Q: The target is large ribosomal subunit protein bL27c, with this sequence: MAHKKGSGSTKNGRDSRSKRLGIKKYGGQTVKSGNIIIRQRGMKFKAGLNTKSGKDDTLFATANGIVFFKKRKNKPTTVDIILS

The starting antibody Fv, numbered sequentially along each chain, is: VH: EVQLQESGPSLVKPSQTLSLTCSVTGDSVDSYFWSWIRKFPGNKLEYMGYIAVFDGISYHPSLKSRISITRDTSKNQYYLQLNSVTTEDTATYYCAREFPDYWGQGTSVTVSS VL: DIVLTQSPATLSVTPGDSVSLSCRASQSGISLKHWYQQKSHESPRLLIKYASTLDSGIPSRFSGSGSGTDFTLSINSVETEDFGMYFCQQFSDSIMTFGGGTKLEIK

Predicted complex (target, then binder):
Amino acid sequence: MAHKKGSGSTKNGRDSRSKRLGIKKYGGQTVKSGNIIIRQRGMKFKAGLNTKSGKDDTLFATANGIVFFKKRKNKPTTVDIILS
Amino acid sequence: EVQLQESGPSLVKPSQTLSLTCSVTGDSVDSYFWSWIRKFPGNKLEYMGYIAVFDGISYHPSLKSRISITRDTSKNQYYLQLNSVTTEDTATYYCAREFPDYWGQGTSVTVSS
Amino acid sequence: DIVLTQSPATLSVTPGDSVSLSCRASQSGISLKHWYQQKSHESPRLLIKYASTLDSGIPSRFSGSGSGTDFTLSINSVETEDFGMYFCQQFSDSIMTFGGGTKLEIK
């Protein structure tokens, strides 16, 4: 039976792995080019207008604007940035 | 086909809480963002707020102290609560998806003693 | 707060006339810039997206134009089913606002 009491947080060793997954910018929020919109593993969300995915499936904005999620039947939700 | 349907009381007394339900079919309430919008006598539309993916919430600043928008994904419904209503809250209330691209049929609410 | 001012408040026209409805924002940096139609006893209907793109199924007599703070809905050769209310809309910083509306009515 493993007991995790006393196992310390490791700030540096977990930085790349402990990046919190999930939506970083919700629908309606304003973003700038380069902002991370979603951290994910696998393409649960797909890049749409004015977004791109990185090597780790992170979605980020490529323009300034407003985040919108677009759902299609039987397809992953896409993320668009609608220019201001 | 996405459809939205409002339900709730048509008459509420001043100082009470207005509670409305939006029932959604053809889509999931934990996708997109889902709004409440009302139309006053005189044809003025007012955005009230929305609830979005992963419970992102926005409320109109004039309503922030007395509005709550929540959802129940198991029933595929989302809700409006508006506390401490006055006669100025008399309006037709709509639920709506996103931009909006889909609107409910609207429900008329009168606030009167 | 961003205010959208629509003008005129009322347009009285005969079917076949062409009209333009104006929307002006109080500030720059607005997004969406949609137009909605609402007929008596109906819910609003999306007509124009992003200032100039017709929504699916909208007749080509409707068009939108403009950029920045001023945008316009045009109806070429008004038909009897076009009478009703028209609202412009914007979205910025998680807040949506609508114009006060233009009533299109038969002369």
């Amino acid at each position: 039976m493993a007991h995790k009491k006393g196992s310390g947080s490791t700030k540096n060793g977990r930085d790349s792995r402990s990046k919190r997954l999930g939506i970083k910018k919700y629908g309606g929020q304003t973003v700038k080019s380069g902002n991370i919109i979603i951290r994910q593993r696998g393409m649960k969300f797909k890049a749409g207008l004015n977004t791109k995915s990185g090597k780790d499936d992170t979605l980020f904005a490529t323009a300034n604007g407003i985040v919108f999620f677009k759902k299609r039947k039987n397809k992953p939700t896409t993320v668009d940035i609608i220019l201001s | 086909e996405v459809q939205l349907q409002e339900s709730g009381p048509s008459l509420v007394k001043p100082s009470q809480t207005l509670s409305l339900t939006c029932s959604v079919t053809g889509d999931s309430v934990d996708s997109y963002f889902w709004s409440w919008i009302r139309k006053f006598p005189g044809n003025k539309l007012e955005y009230m707020g929305y609830i979005a993916v992963f419970d992102g919430i926005s409320y109109h600043p004039s309503l922030k102290s007395r509005i709550s928008i929540t959802r129940d994904t198991s029933k595929n419904q989302y809700y409006l609560q508006l506390n401490s209503v006055t006669t100025e809250d008399t309006a037709t209330y709509y639920c709506a998806r996103e931009f909006p691209d889909y609107w409910g049929q609207g429900t008329s609410v009168t606030v009167s003693s | 707060d961003i205010v959208l001012t629509q003008s005129p408040a009322t347009l009285s026209v005969t079917p076949g006339d062409s009209v333009s409805l104006s929307c002006r924002a109080s500030q720059s940096g607005i997004s969406l810039k949609h137009w909605y139609q609402q007929k008596s006893h109906e819910s609003p209907r999306l007509l124009i997206k992003y200032a100039s793109t017709l929504d699916s199924g909208i007749p080509s007599r409707f068009s939108g134009s403009g950029s920045g703070t001023d945008f316009t809905l045009s109806i070429n050769s008004v038909e009897t089913e076009d009478f009703g209310m028209y609202f412009c809309q914007q979205f910025s910083d998680s807040i949506m606002t609508f114009g006060g509306g233009t009533k299109l009515e038969i002369k």

A: Every structure and binding effect discussed here is inferred by computation, and none has been measured.

Q: With H: and L: marking the binder's heavy and light chains, and target residues left unprefixed, the first trial is L to M at position L:32, in CDR-L1. Would it bind more weakly than the starting design, or more strongly?

A: More weakly, the prediction says. Methionine is longer and more flexible than leucine, but neither design has a reliable pose, so contacts cannot explain the loss. The starting design remains the incumbent, the best so far.

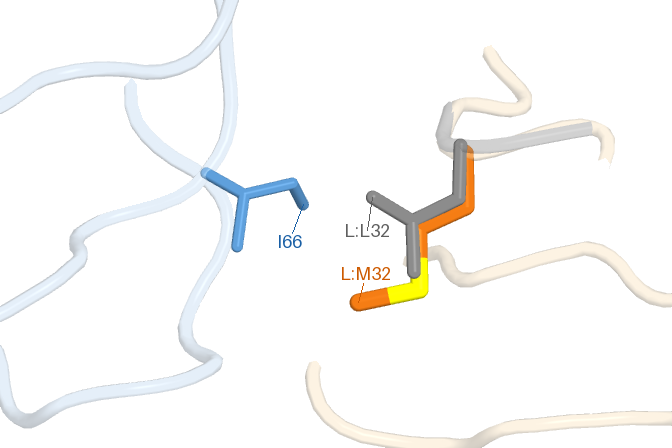
L to M at position L:32 near target I66, with the old binder laid onto the new pose, the old side chain gray, the new one orange and target residues blue. These views use one predicted model apiece and draw its polar contacts as dashes; the text goes by what most predictions agree on, which may be fewer bonds.

Q: Is binding enhanced by G to H at position L:29, in the same loop?

A: No, predicted binding is essentially unaltered. A polar ring replaces the flexible glycine, and the binder's placement stays uncertain. The edit is not kept.

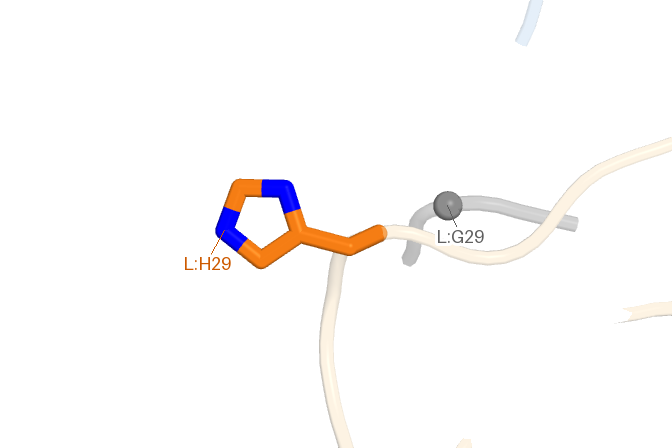
G to H at position L:29, with no target residue close enough to be drawn.

Q: With D to S at position L:93, in CDR-L3, does the binder hold on as well as before?

A: No, it is predicted to hold less well. The edit removes a negative charge, which might matter against a target rich in lysine and arginine, but there is no dependable pose to support that idea.

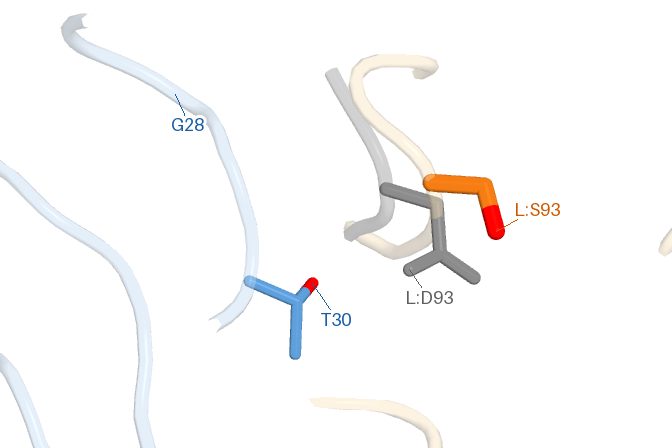
D to S at position L:93, with target G28 and T30.

Q: Would Y to M at position L:50, in CDR-L2, weaken or strengthen binding?

A: Probably neither; the two are modelled as roughly equal. Trading an aromatic ring for a flexible hydrophobic chain leaves the pose unresolved, and the tyrosine stays.

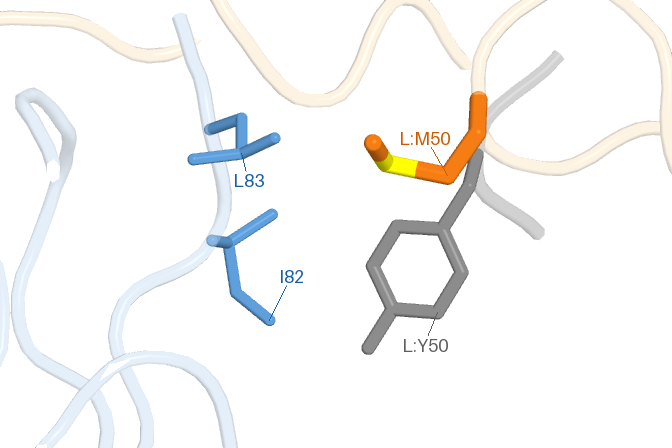
Y to M at position L:50, with target I82 and L83.

Q: Does F to Q at position H:33, in CDR-H1, enhance binding?

A: No, predicted binding is diminished. A polar amide replaces a hydrophobic ring, though with both poses in doubt, no particular contact can be blamed.

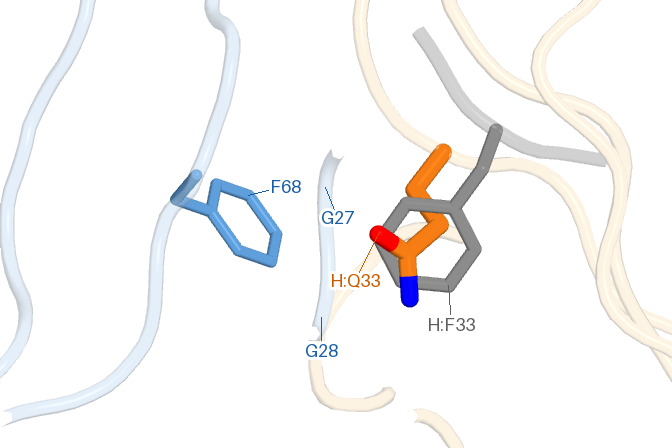
F to Q at position H:33, with target G27, G28 and F68.

Q: Is the hold as good after F to P at position H:54, in CDR-H2?

A: No, it is expected to be poorer. Proline both removes the aromatic surface and restricts the backbone. Either could matter, and the uncertain poses cannot separate them.

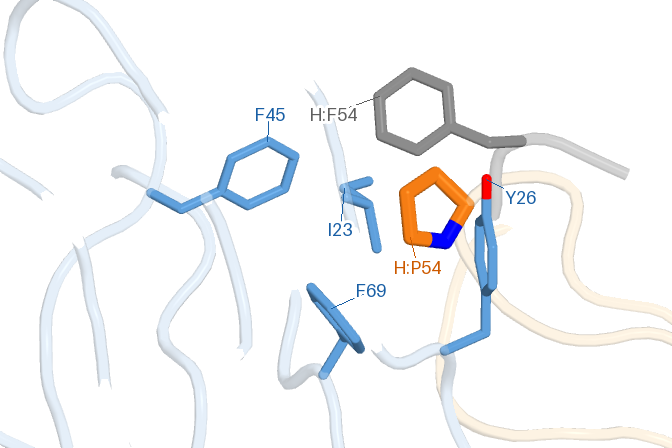
F to P at position H:54, with target I23, Y26, F45 and F69.

Q: Would S to D at position L:94, in CDR-L3, make binding weaker or stronger?

A: Weaker, most likely, again without a trustworthy pose to say why. Removing an acid next door was also unfavorable, so net charge alone seems a poor guide to this loop.

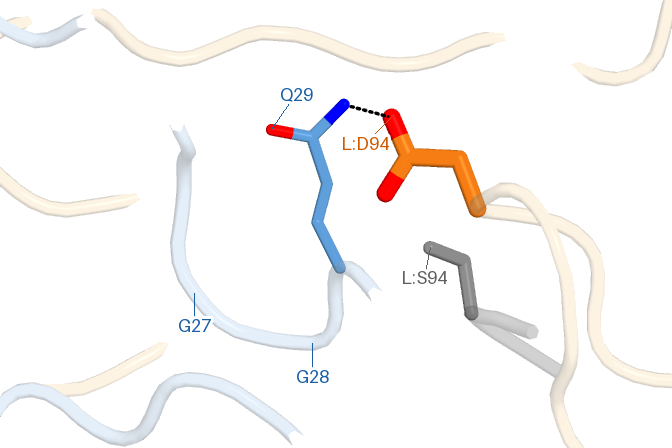
S to D at position L:94, with target G27, G28 and Q29.

Q: Is binding improved by F to L at position L:91, also in CDR-L3?

A: No, the computed binding declines. Leucine is still hydrophobic but lacks the broad, flat ring. Shape may matter here, although neither model places the binder convincingly.

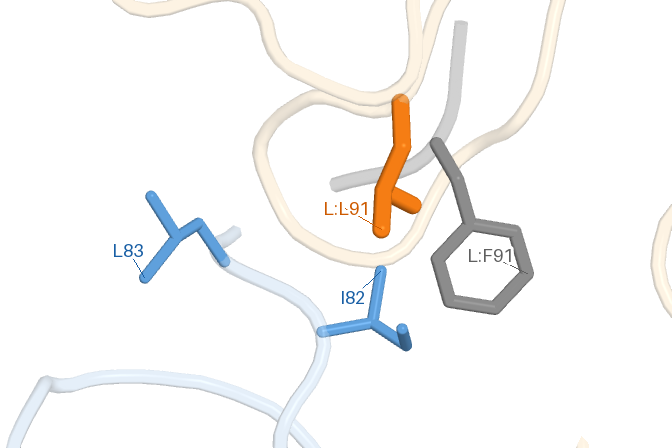
F to L at position L:91 near target I82 and L83, with the old binder laid onto the new pose.

Q: Does the binder keep its hold with F to P at position H:99, in CDR-H3?

A: No, the predicted hold is weaker. Proline takes away a ring and may constrain this short loop, but there are no reliable contacts to compare. The starting design is still the incumbent.

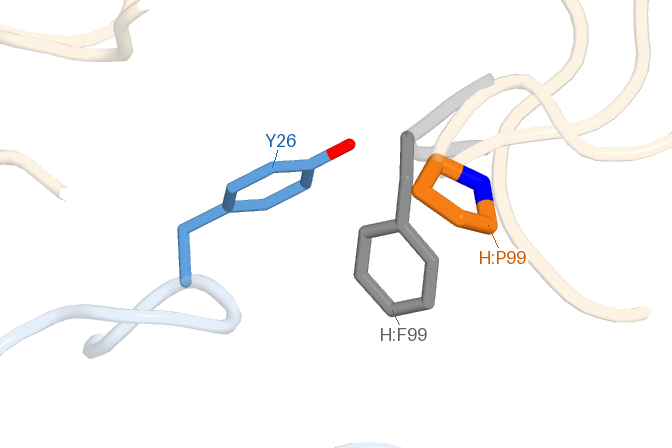
F to P at position H:99 near target Y26, with the old binder laid onto the new pose.

Q: Would F to Y at the same position, H:99, bind more weakly or more strongly?

A: More strongly, by prediction. The phenylalanine design had no settled pose, whereas H:Y99 now rests against target F68. Tyrosine keeps the ring that proline lacked and adds a hydroxyl, which may suit a partly exposed site, though no hydrogen bond to the target appears. This variant becomes the incumbent.

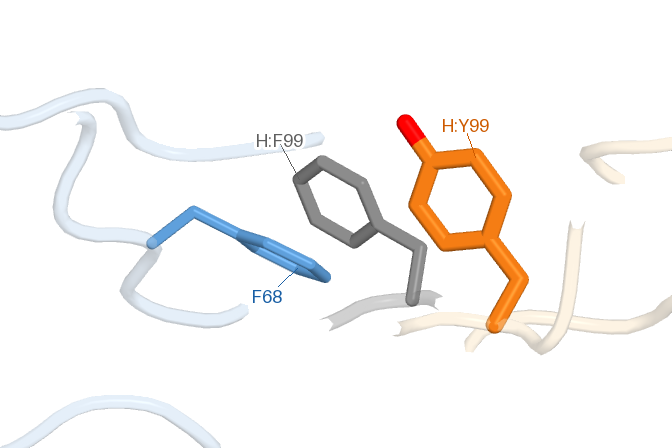
F to Y at position H:99, with target F68.

Q: Is binding enhanced by G to Y at position H:56, in CDR-H2?

A: Yes, predicted binding is greatly enhanced. The glycine made no consistent contact with the target. Tyrosine lies against Y26 and Q29 and also hydrogen-bonds to Q29. The gain plausibly comes from filling an unused position with a side chain that serves both an aromatic and a polar neighbor. The incumbent now carries H:Y56 and H:Y99.

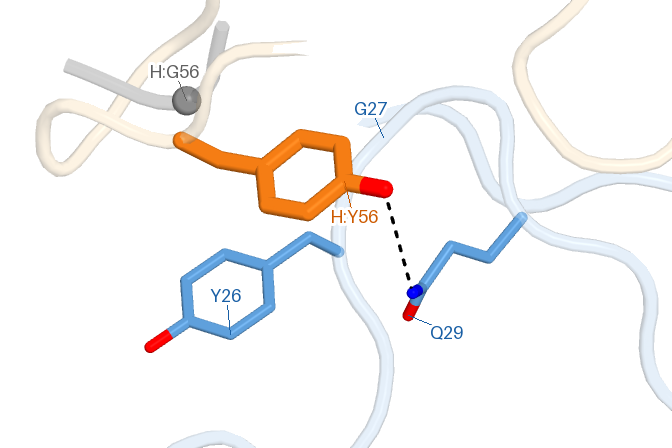
G to Y at position H:56, with target Y26, G27 and Q29.

Q: With L to I at position L:32, does the binder hold on as well?

A: No, it is modelled as holding less well. Leucine touches target I66, F68, I82 and L83, while isoleucine keeps the first three and loses L83. Branching closer to the backbone may fit this hydrophobic patch less well. Since methionine also fell short, the preference seems to be for leucine's shape, and leucine stays.

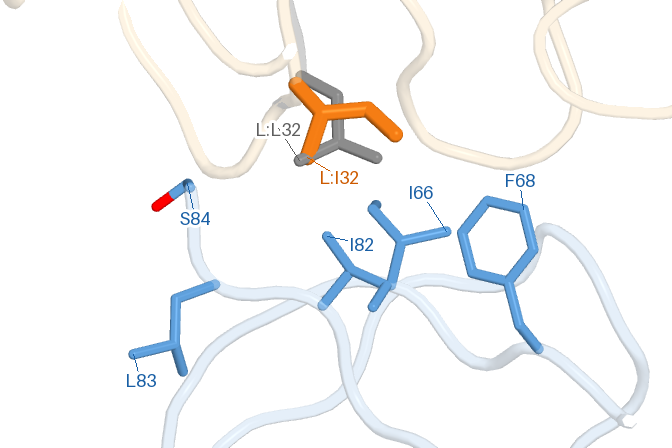
L to I at position L:32, with target I66, F68, I82, L83 and S84.

Q: Would F to Q at position H:33, now made on this incumbent, weaken or strengthen binding?

A: It is predicted to weaken binding greatly. Phenylalanine covers target G27, G28 and F68. Glutamine still meets F68 and gains a hydrogen bond to the G28 backbone, but gives up the packing on both glycines. Glycines leave the backbone accessible to a flat ring, and one hydrogen bond apparently cannot replace that fit. The edit is dropped.

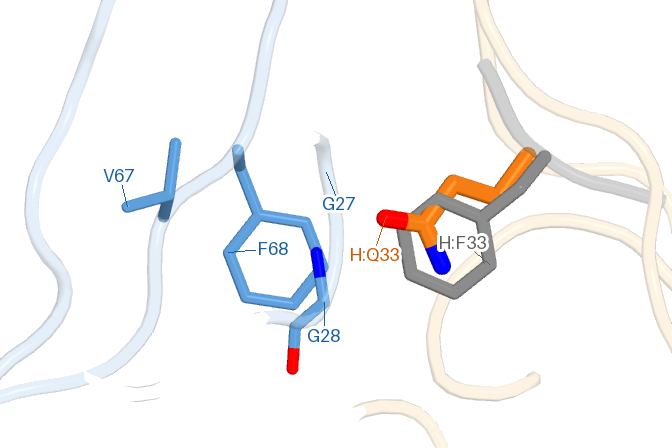
F to Q at position H:33, with target G27, G28, V67 and F68.

Q: Does S to D at position H:31, in CDR-H1, enhance binding?

A: No, expected binding is diminished. Serine and aspartate both lie against target K71, but the aspartate forms no salt bridge with it. A charge that sheds water without finding a well-placed partner can be costly, which may be the case here. Serine stays.

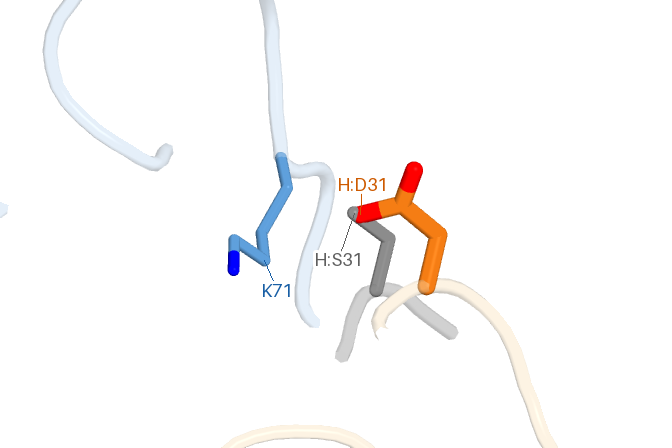
S to D at position H:31, with target K71.

Q: Is the hold as good with Y to E at the next position, H:32?

A: Yes, and it is predicted to be even better. The tyrosine had no lasting target contact, while glutamate lies along F68 and F69 and hydrogen-bonds to the F69 backbone. Meanwhile L:L32 and L:F91 lose their contacts with F68, suggesting a shift in the interface. The new hold on this target strand appears to outweigh those losses. H:E32 joins the incumbent.

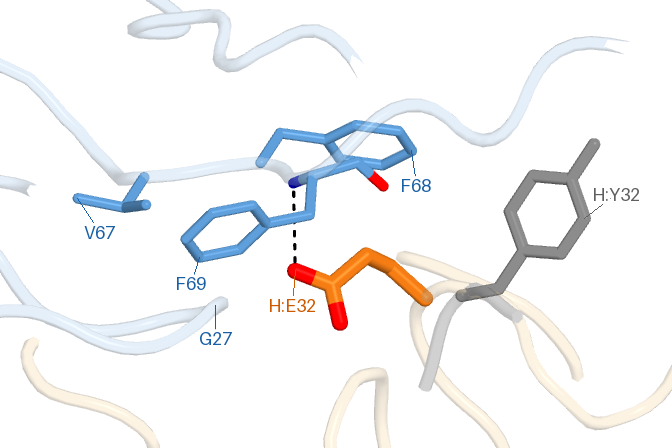
Y to E at position H:32, with target G27, V67, F68 and F69.

Q: With H:E32 in place, would S to D at position H:31 bind more weakly or more strongly?

A: Far more weakly, according to the prediction. Serine only grazes target K71, yet with aspartate the binder no longer has a reliable pose. In the incumbent, H:D30 already forms a salt bridge with K71, and the edit puts three acids in a row. Crowded charges could disturb the loop, which would also fit the milder loss when only H:D30 was adjacent. The incumbent stands.

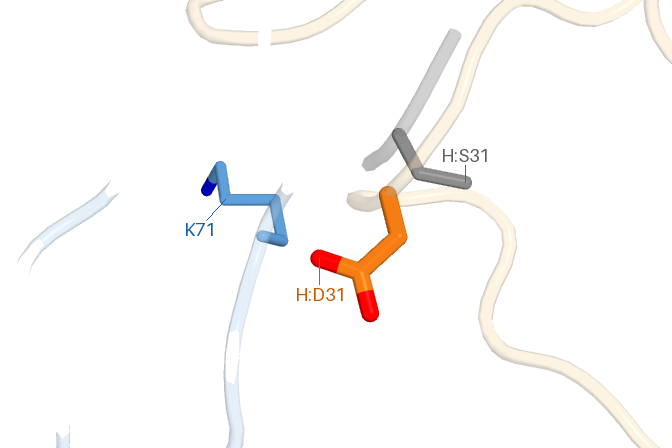
S to D at position H:31 near target K71, with the variant laid onto the earlier design's pose.

Q: Is binding enhanced by E to F at position H:98, in CDR-H3?

A: No, the modelled binding is reduced. Both side chains contact target F68, and the differences lie in the light chain. L:S31 gains a hydrogen bond to S84, L:S94 gains one to the G28 backbone, and L:F91 reaches I66, but L:I30 loses T30, N64 and G65. The bulkier ring may tilt the binder into a poorer overall fit, though the mixed contacts do not settle it. Glutamate stays.

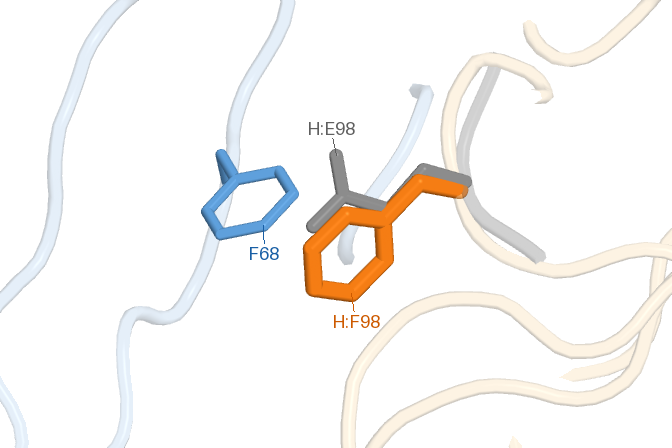
E to F at position H:98, with target F68.

Q: Does the binder hold on as well with V to L at position H:53, in CDR-H2?

A: Yes, about as well in the prediction. Both residues sit against target F69 and K71, so the extra carbon reaches no new partner. Valine is retained.

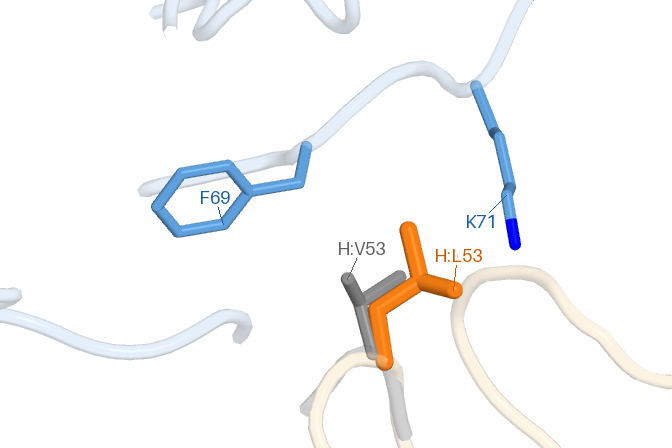
V to L at position H:53, with target F69 and K71.

Q: Which design is best overall?

A: It is the one with F to Y at position H:99, G to Y at position H:56 and Y to E at position H:32. Its predicted binding is far better than the starting design's, and its interface is modelled with confidence.

Its sequence is: VH: EVQLQESGPSLVKPSQTLSLTCSVTGDSVDSEFWSWIRKFPGNKLEYMGYIAVFDYISYHPSLKSRISITRDTSKNQYYLQLNSVTTEDTATYYCAREYPDYWGQGTSVTVSS VL: DIVLTQSPATLSVTPGDSVSLSCRASQSGISLKHWYQQKSHESPRLLIKYASTLDSGIPSRFSGSGSGTDFTLSINSVETEDFGMYFCQQFSDSIMTFGGGTKLEIK

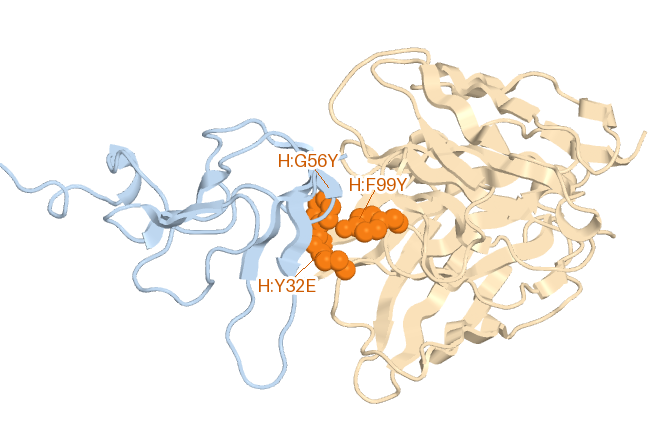
The whole final complex, with the target pale blue, the binder pale orange and the side chains that differ from the start as orange spheres.

Q: What does this target want from a binder?

A: The predictions favor aromatic cover over target F68 and the stretch from Y26 to Q29. H:F33 spans G27, G28 and F68, H:Y99 meets F68, and H:Y56 combines packing with a hydrogen bond to Q29. H:F54 lies against I23, Y26, F45 and F69, and L:F91 against G28.

They favor polar groups with specific partners: H:E32 with the F69 backbone, H:D30 with K71, H:Y50 with the G27 backbone, and the L:S94 backbone with G28. The H:D30 and H:Y50 positions were never varied, so their importance is inferred from contacts alone. Beside F68, glutamate at H:98 fares better than phenylalanine.

Aliphatic side chains complete the modelled interface, with L:L32 on I66, I82 and S84, and L:I30 on T30, N64 and G65. Valine and leucine serve about equally at H:53. L:Y50 touches I82, although methionine did about as well there before the pose settled.

The predictions argue most strongly against glutamine at H:33 and aspartate at H:31, and also against isoleucine or methionine at L:32. Proline at H:54 or H:99, leucine at L:91, serine at L:93 and aspartate at L:94 are disfavored too, though only in designs whose poses were uncertain.